Editing a minibinder against a Marinitoga phosphoesterase

A phenylalanine stands on a surface helix of the target, a phosphoesterase from Marinitoga, about one turn from a run of three glutamates. Tyrosines, a lysine and an aspartate lie nearby, giving the site a mixture of greasy and charged surfaces. The structures and binding outcomes described here are all computed predictions, with no measured affinities behind them.

The target sequence, which may be one domain of the protein: MKKILLISDIHIPTRSTYLQLEKIDYSKYDYIIASGDFIEEEVIFYFKAQSPEFIGVYGNADYYDVKYSLPEKRIINIEGKKIGIIHGHQAGWGDPERLIKRFSNIDIMIYGHTHRPDDRIINNIRCINPGAFCENSYAILEIGSDEVSLKFQKI

The starting design, an 81-residue minibinder: MIFTDEDFASVEELKEAVSIFKRRIKTLEEYAEKNKGNGKLYDEIKEKLEEYKRTRKNVIRILKRRKKGLGKKKGNWALLR

Modelled complex:
């Protein structure tokens, strides 16, 4: 069983603060998956300093040094599940039906951009958006050998 | 990141940039202190910190020149921050 913090659209310093990030108990998680719009690179250093493994992609609003230091998309494997991670601006308004076409052979897609929590299945891919952290939303994904569960959280 | 005189459209943009890097330097100094025992991350933070210090000095030099009526107006700062 792996426990994953899903976080997106953080918007520090423009719309949120590090004090808001400090409200999360990072010790509960094995991974942090951040699906873009951090805004400043210091947020990446903040996450890298936490106990879980940090995995991130850049978003459309990120400062240039974030876009330089993180990839546009990632594919990772956790507990045998292939997870695609992409911000969503690549499909205009963030349509997950278009975004899944950016990947081949994934089980789960984590995205952001729309600021709307989402959990639905499209073409046998579970598409998850944790919502915007700057709007007090994040999510917890648990992956075990027999099950994948998601819980939306508010701060 | 190295800025030139042409990257800033106004004195206000230059003042904003100086202030932003002052805050970002302070943030990285705090993170460096908290992470002294995390060798790889500490080295990454220290390298970025030195880059920001050089950048802020560069922007301050441009601001001083602009206050003396030197330099050109253009603008890329919003795209580069």
């Amino acid at each position: 069983m792996k426990k994953i913090l899903l976080i997106s659209d953080i918007h520090i310093p423009t719309r949120s603060t590090y004090l808001q990030l400090e409200k999360i108990d990072y010790s509960k998680y094995d991974y942090i998956i951040a699906s873009g719009d951090f805004i400043e690179e210091e947020v990446i250093f903040y996450f890298k300093a936490q106990s879980p493994e940090f995995i991130g992609v850049y978003g459309n609003a990120d400062y240039y040094d974030v876009k330089y230091s993180l990839p546009e998309k990632r594919i990772i494997n956790i507990e045998g599940k292939k997870i695609g991670i992409i911000h969503g601006h690549q499909a205009g308004w963030g349509d997950p039906e278009r975004l899944i076409k950016r990947f081949s052979n994934i089980d789960i897609m984590i995205y952001g951009h729309t600021h709307r929590p989402d959990d639905r299945i499209i073409n046998n891919i579970r598409c998850i958006n944790p919502g915007a952290f700057c709007e007090n939303s994040y999510a917890i994904l648990e992956i075990g050998s027999d099950e994948v569960s998601l819980k939306f959280q508010k701060i | 990141m190295i800025f030139t005189d042409e990257d800033f459209a106004s004195v206000e943009e230059l003042k904003e940039a100086v202030s932003i890097f002052k805050r970002r330097i302070k943030t990285l100094e705090e993170y460096a202190e908290k992470n002294k025992g995390n060798g790889k991350l500490y080295d990454e933070i220290k390298e970025k910190l030195e880059e920001y210090k050089r950048t802020r000095k560069n922007v301050i030099r441009i601001l001083k020149r602009r206050k003396k009526g030197l330099g050109k107006k253009k603008g890329n700062w919003a795209l580069l921050r």

The binder meets the site with two helices and its C-terminal tail. Helix 1 presents Arg23, Arg24, Thr27, Leu28 and Tyr31, helix 2 presents Leu41, Glu44, Ile45, Lys48 and Tyr52, and the tail ends in Arg81. Each design makes one edit to the current lead, the best design so far, and is judged against it. At first, the lead is the starting design.

1. The predicted effect of Arg23→Asp on binding is a large reduction. In the starting design, this helix 1 arginine lies against target Pro13 and forms a salt bridge with target Glu40. With aspartate, the binder has no reliable placement on the target, so there are no new contacts to read. A likely cause is that the edit puts a negative charge near Glu40, turning attraction into repulsion. The edit is dropped.

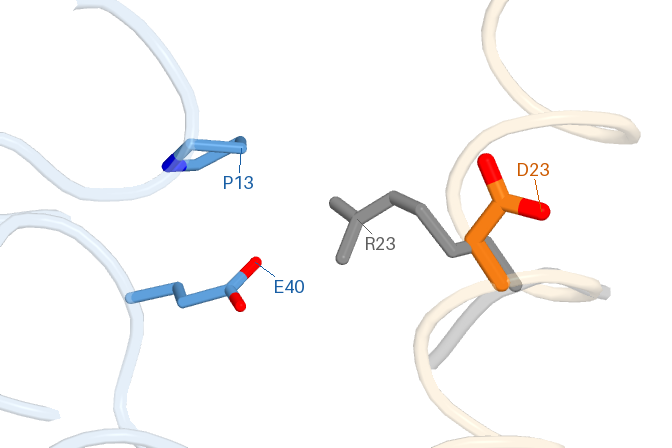
Binder Arg23→Asp beside target Pro13 and Glu40, with the old side chain in gray, the new one in orange and the target's residues in blue. In every panel, a dashed line is a polar contact in that particular model; only those that persist from model to model count as bonds in the text.

2. Put simply, Asn35→Phe leaves the binder predicted to stick about as tightly as before. The helix 1 asparagine only grazes target Ala49, whereas the phenylalanine ring rests against it. Elsewhere, binder Tyr52 gains a hydrogen bond to target Glu41, and binder Arg23 loses touch with target Pro13. These changes may offset one another, or covering a lone methyl group may be worth little. Asn35 stays.

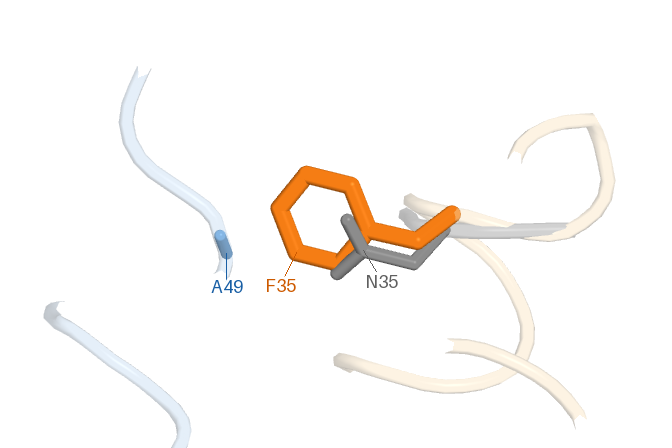
Binder Asn35→Phe with target Ala49.

3. With Arg23→Tyr, the computed affinity falls. Tyrosine cannot reproduce the arginine's salt bridge to target Glu40, but it brings no opposing charge either, which may be why the loss is smaller than with aspartate. The model again settles on no trustworthy arrangement of the complex, so contacts cannot tell us what the tyrosine is doing. The starting design remains the current lead.

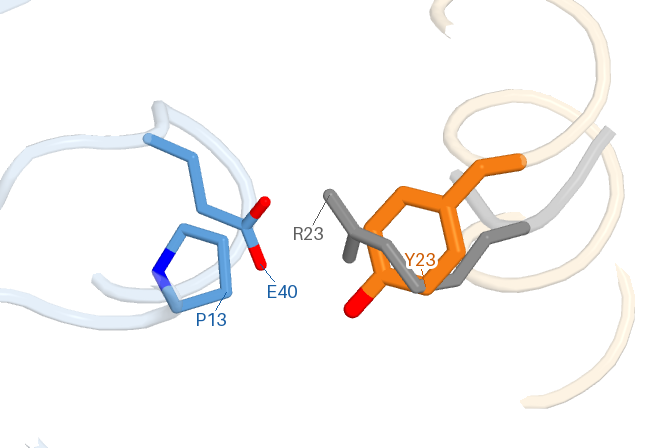
Binder Arg23→Tyr with target Pro13 and Glu40.

4. Taken on its own, Tyr52→Arg appears to favor binding in the model. The helix 2 tyrosine leans on target Glu42 and hydrogen-bonds to both Glu42 and Asp65. Arginine forms salt bridges with those residues and with target Glu41, while binder Glu44 picks up a contact with target Phe45. A cluster of carboxylates is probably better served by a positively charged guanidinium, which can donate hydrogen bonds in several directions, than by a neutral hydroxyl. This design becomes the current lead.

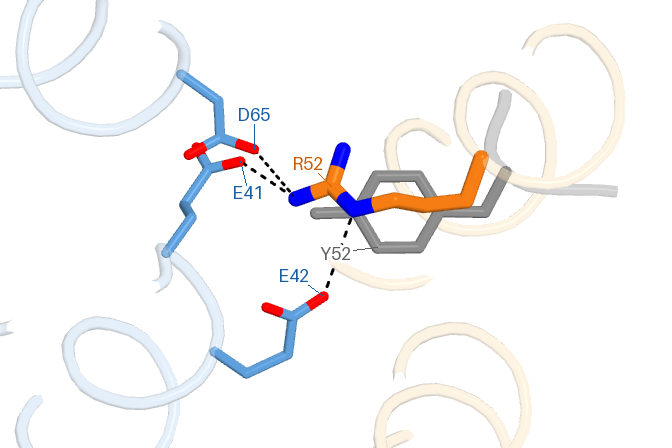
Binder Tyr52→Arg with target Glu41, Glu42 and Asp65.

5. Consider Arg24→Glu. Relative to the current lead, the predicted affinity is sharply lowered. Arg24 reaches from helix 1 to lie along target Glu40, Glu42 and Tyr63, making salt bridges with Glu40, Glu42 and Asp65. The glutamate version yields no dependable bound structure. The natural reading is that the edit both removes a well-connected positive charge and pushes a carboxylate into an already acidic patch. Arg24 is retained.

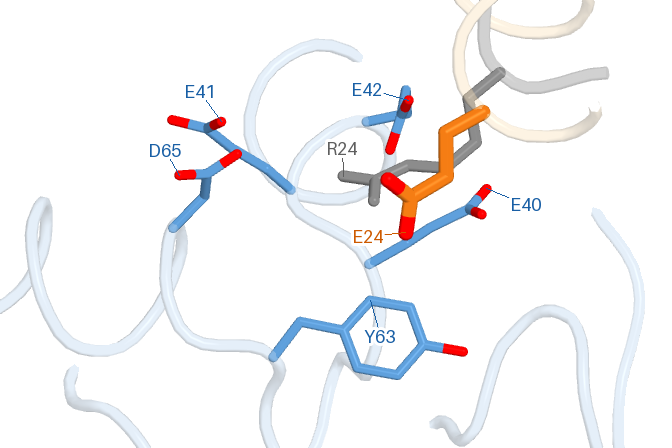
Binder Arg24→Glu with target Glu40, Glu41, Glu42, Tyr63 and Asp65.

6. The computed effect of Asn58→Ser on binding is roughly neutral. Neither side chain at this helix 2 position keeps up any contact with the target, so exchanging one small polar residue for another has little to act on. At the tail, binder Arg81 loses its side-chain contact with target Tyr63, at no evident cost. The edit is not carried forward.

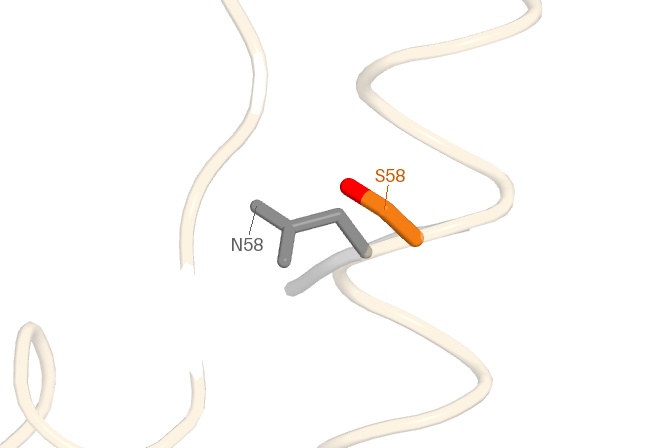
Binder Asn58→Ser, with no target residue near enough to be drawn.

7. Arg81→Met is predicted to make the binder stick more tightly. In the current lead, the terminal arginine rests on target Tyr63, and its backbone hydrogen-bonds to the backbone of target Tyr64. Methionine keeps both interactions and adds a main-chain hydrogen bond with target Asp65. Since that bond does not involve the side chain, the benefit is probably indirect: a flexible, uncharged residue may sit comfortably on the aromatic ring and let the tail settle closer. Met81 joins Arg52 in the current lead.

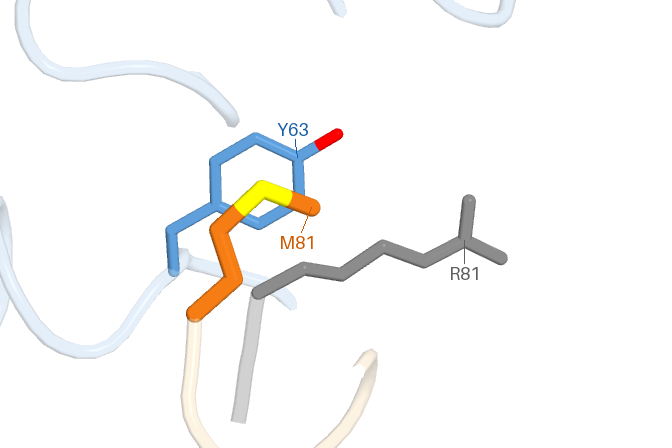
Binder Arg81→Met with target Tyr63.

8. With Leu79→Tyr, the modelled affinity stays about where it was. This tail leucine only brushes target Tyr64, and the tyrosine does no more. A larger aromatic side chain presumably has little to offer where it finds no surface to cover. Leu79 is kept.

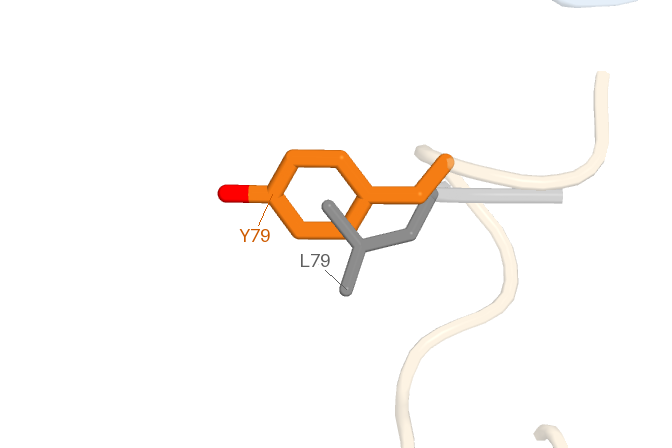
Binder Leu79→Tyr, with no target residue close enough to appear.

9. By itself, Leu41→Asp appears in the prediction to disfavor binding strongly. The helix 2 leucine nestles against target Phe45, Lys48 and Ala49, whereas aspartate retains only a glancing contact with Lys48. One might expect that lysine to welcome an acid, but no salt bridge forms. The ring, the methyl group and the lysine's hydrocarbon stem seem to make an essentially nonpolar patch, poorly suited to a short, charged side chain. The edit is discarded.

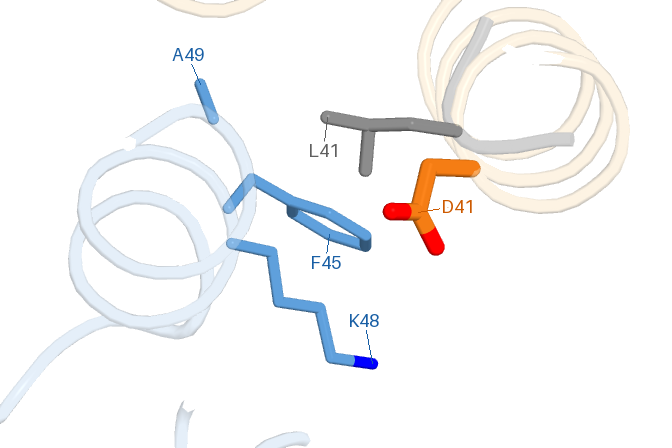
Binder Leu41→Asp with target Phe45, Lys48 and Ala49.

10. Consider Glu44→Gln. Against the current lead, the predicted affinity is lowered. The glutamate, a turn along helix 2 from Leu41, lies against target Phe45 and forms a salt bridge with target Lys48. Glutamine is nearly the same shape, yet it only skims both residues. This suggests that the charge pairing also holds the side chain in place against the ring. Glu44 stays.

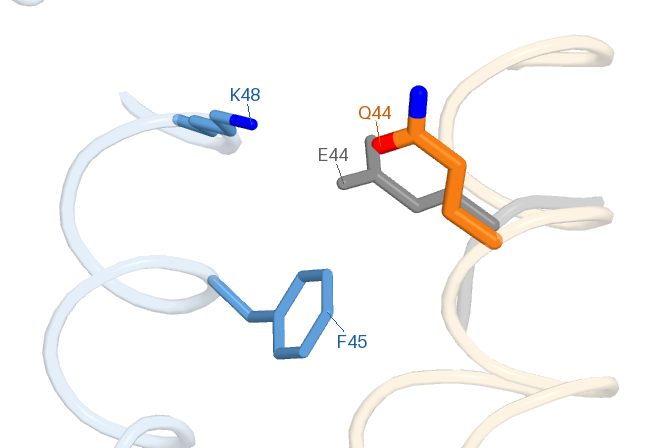
Binder Glu44→Gln with target Phe45 and Lys48.

11. The modelled effect of Leu28→Ala on binding is a steep reduction. From helix 1, the leucine presses against target Glu42 and Phe45. Alanine falls short of the phenylalanine and scarcely reaches the glutamate. The truncation probably leaves a gap in the middle of the interface, where the binder's helices together cover Phe45. The current lead is unchanged.

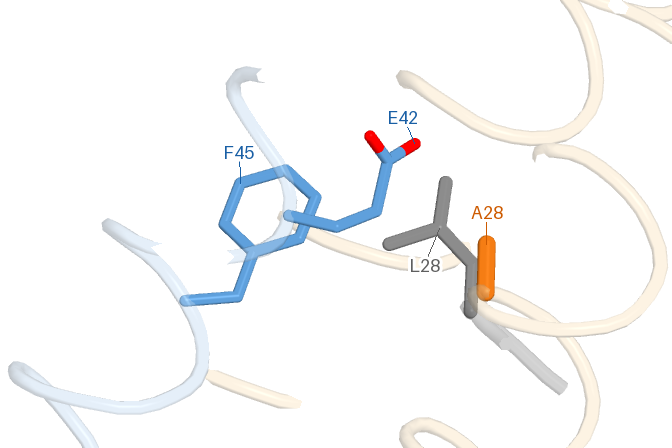
Binder Leu28→Ala with target Glu42 and Phe45.

12. Put simply, Leu28→Ile is expected to make the binder stick less tightly. Isoleucine preserves the contact with target Phe45 but gives up the one with target Glu42, and the penalty is smaller than for alanine. It has leucine's volume, but branches nearer the backbone and is somewhat less at home in a helix. Together, the two substitutions suggest that shape matters here as well as nonpolar bulk. Leu28 is retained.

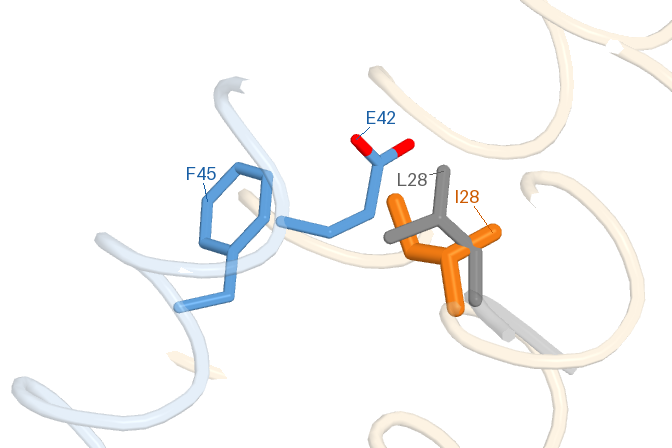
Binder Leu28→Ile with target Glu42 and Phe45.

13. With Tyr31→Phe, the predicted affinity rises. In the current lead, this helix 1 tyrosine sits against target Tyr18 and Tyr46, with no hydrogen bond to the target from its hydroxyl. Phenylalanine keeps both aromatic neighbors and also makes contact with target Glu42. Removing a polar group that has no partner across the interface may lower the cost of burying the ring and let it fit more snugly. The current lead now carries Phe31, Arg52 and Met81.

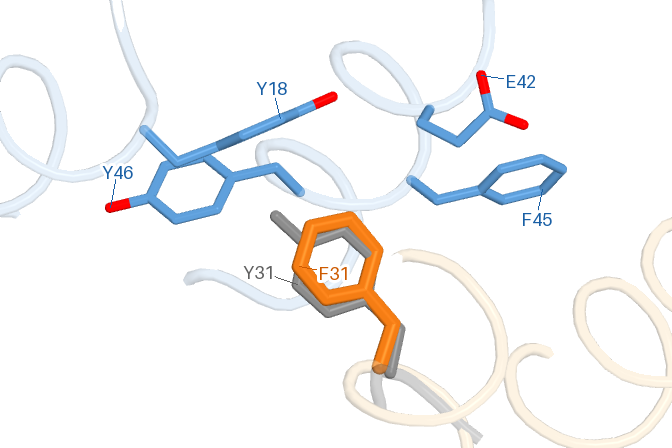
Binder Tyr31→Phe with target Tyr18, Glu42, Phe45 and Tyr46.

14. Taken alone, Arg23→Leu appears neutral for predicted binding. The arginine's contact with target Pro13 and its salt bridge to target Glu40 both go, and leucine makes no lasting contact in their place. The salt bridge is therefore apparently dispensable in the current lead. That fits the idea that aspartate does its damage by adding a negative charge, beyond simply removing a positive one. With nothing gained, Arg23 stays.

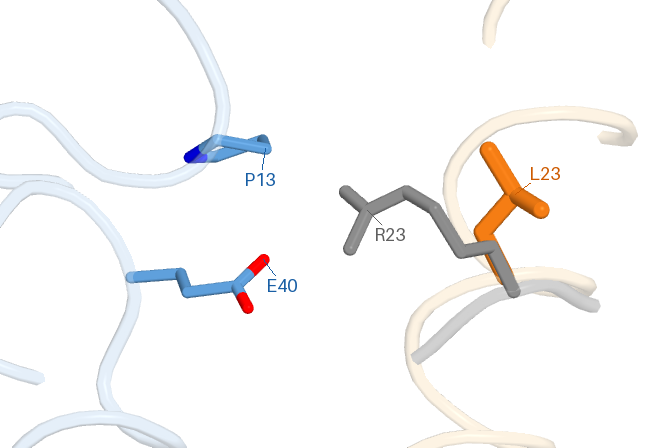
Binder Arg23→Leu with target Pro13 and Glu40.

15. Consider Arg23→Phe. Relative to the current lead, the computed affinity is neither appreciably raised nor lowered. Like leucine, phenylalanine gives up target Pro13 and Glu40 and finds no stable partner, and binder Met81 also loses its backbone hydrogen bond to target Tyr64. The contacts do not explain why phenylalanine is tolerated when tyrosine is not. Tyrosine was tested in the starting design, so the improved interface may be more forgiving, but the effects of background and hydroxyl cannot be separated. The edit is set aside.

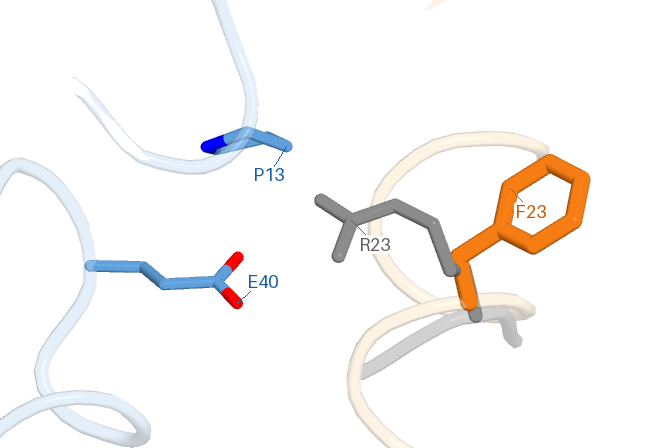
Binder Arg23→Phe with target Pro13 and Glu40.

16. The predicted effect of Arg52→Tyr, which restores the starting residue, is a reduction in binding. The salt bridges to target Glu41, Glu42 and Asp65 give way to a contact with Glu42 and a hydrogen bond to Asp65. The preference for arginine thus holds with Phe31 and Met81 present, supporting the inference that this acidic cluster is best met by a positive charge. Arg52 remains.

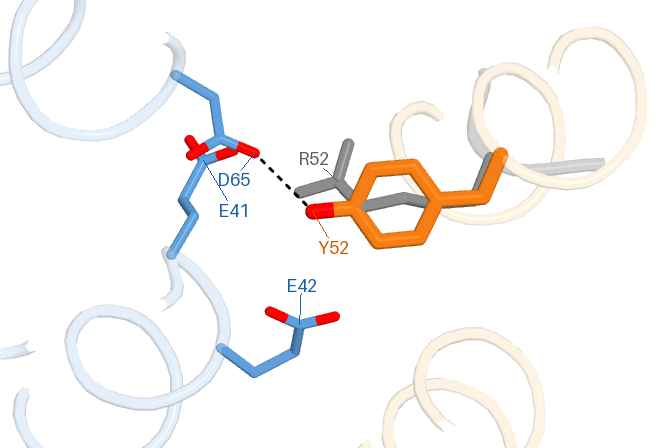
Binder Arg52→Tyr with target Glu41, Glu42 and Asp65.

17. Leu80→Ile leaves the binder predicted to hold the target much as before. Both residues make only marginal contact with target Tyr64 from the tail. The same exchange is costly at position 28, so branching seems to matter where a side chain fits closely against the target and much less at the fringe. Leu80 is kept.

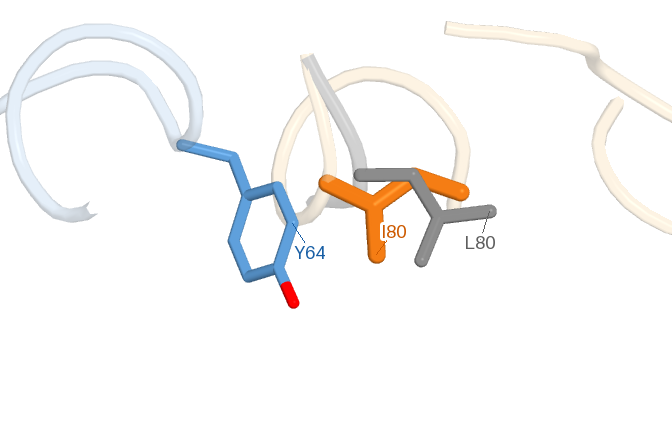
Binder Leu80→Ile with target Tyr64.

The best design overall is design 13, which carries Tyr31→Phe/Tyr52→Arg/Arg81→Met. It is predicted to bind far better than the starting design, and its interface is modelled with confidence.

Its sequence: MIFTDEDFASVEELKEAVSIFKRRIKTLEEFAEKNKGNGKLYDEIKEKLEERKRTRKNVIRILKRRKKGLGKKKGNWALLM

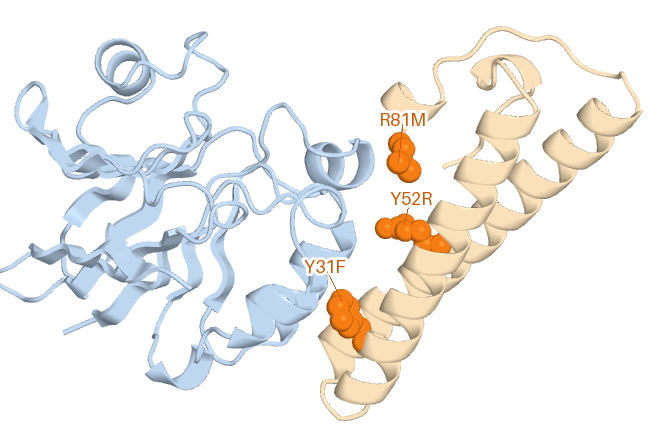
The whole final complex, with the target in pale blue, the binder in pale orange and the side chains that differ from the start as orange spheres.

What the predictions favor against this target is a close nonpolar fit around its Phe45, with matched charges on either side. On the binder, that means leucine at 28, where shortening or rebranching is penalized, and leucine rather than an acid at 41. Position 31 prefers phenylalanine to tyrosine against target Tyr18, Glu42 and Tyr46. The target's acidic cluster of Glu40, Glu41, Glu42 and Asp65 calls for arginines at binder positions 24 and 52, while target Lys48 is best met by a charged glutamate at 44. Binder Thr27, Ile45 and Lys48 also sit in the interface, but their preferences are untested.

At the tail, the predictions favor methionine over arginine at 81, resting on target Tyr63 while its backbone pairs with target Tyr64 and Asp65. Binder positions 35, 58, 79 and 80 are indifferent to the edits tried, and position 23 accepts leucine or phenylalanine in the improved design. The changes most to be avoided are negative charge at 23 or 24, facing the target's acids, and loss of the nonpolar bulk at 28 or 41.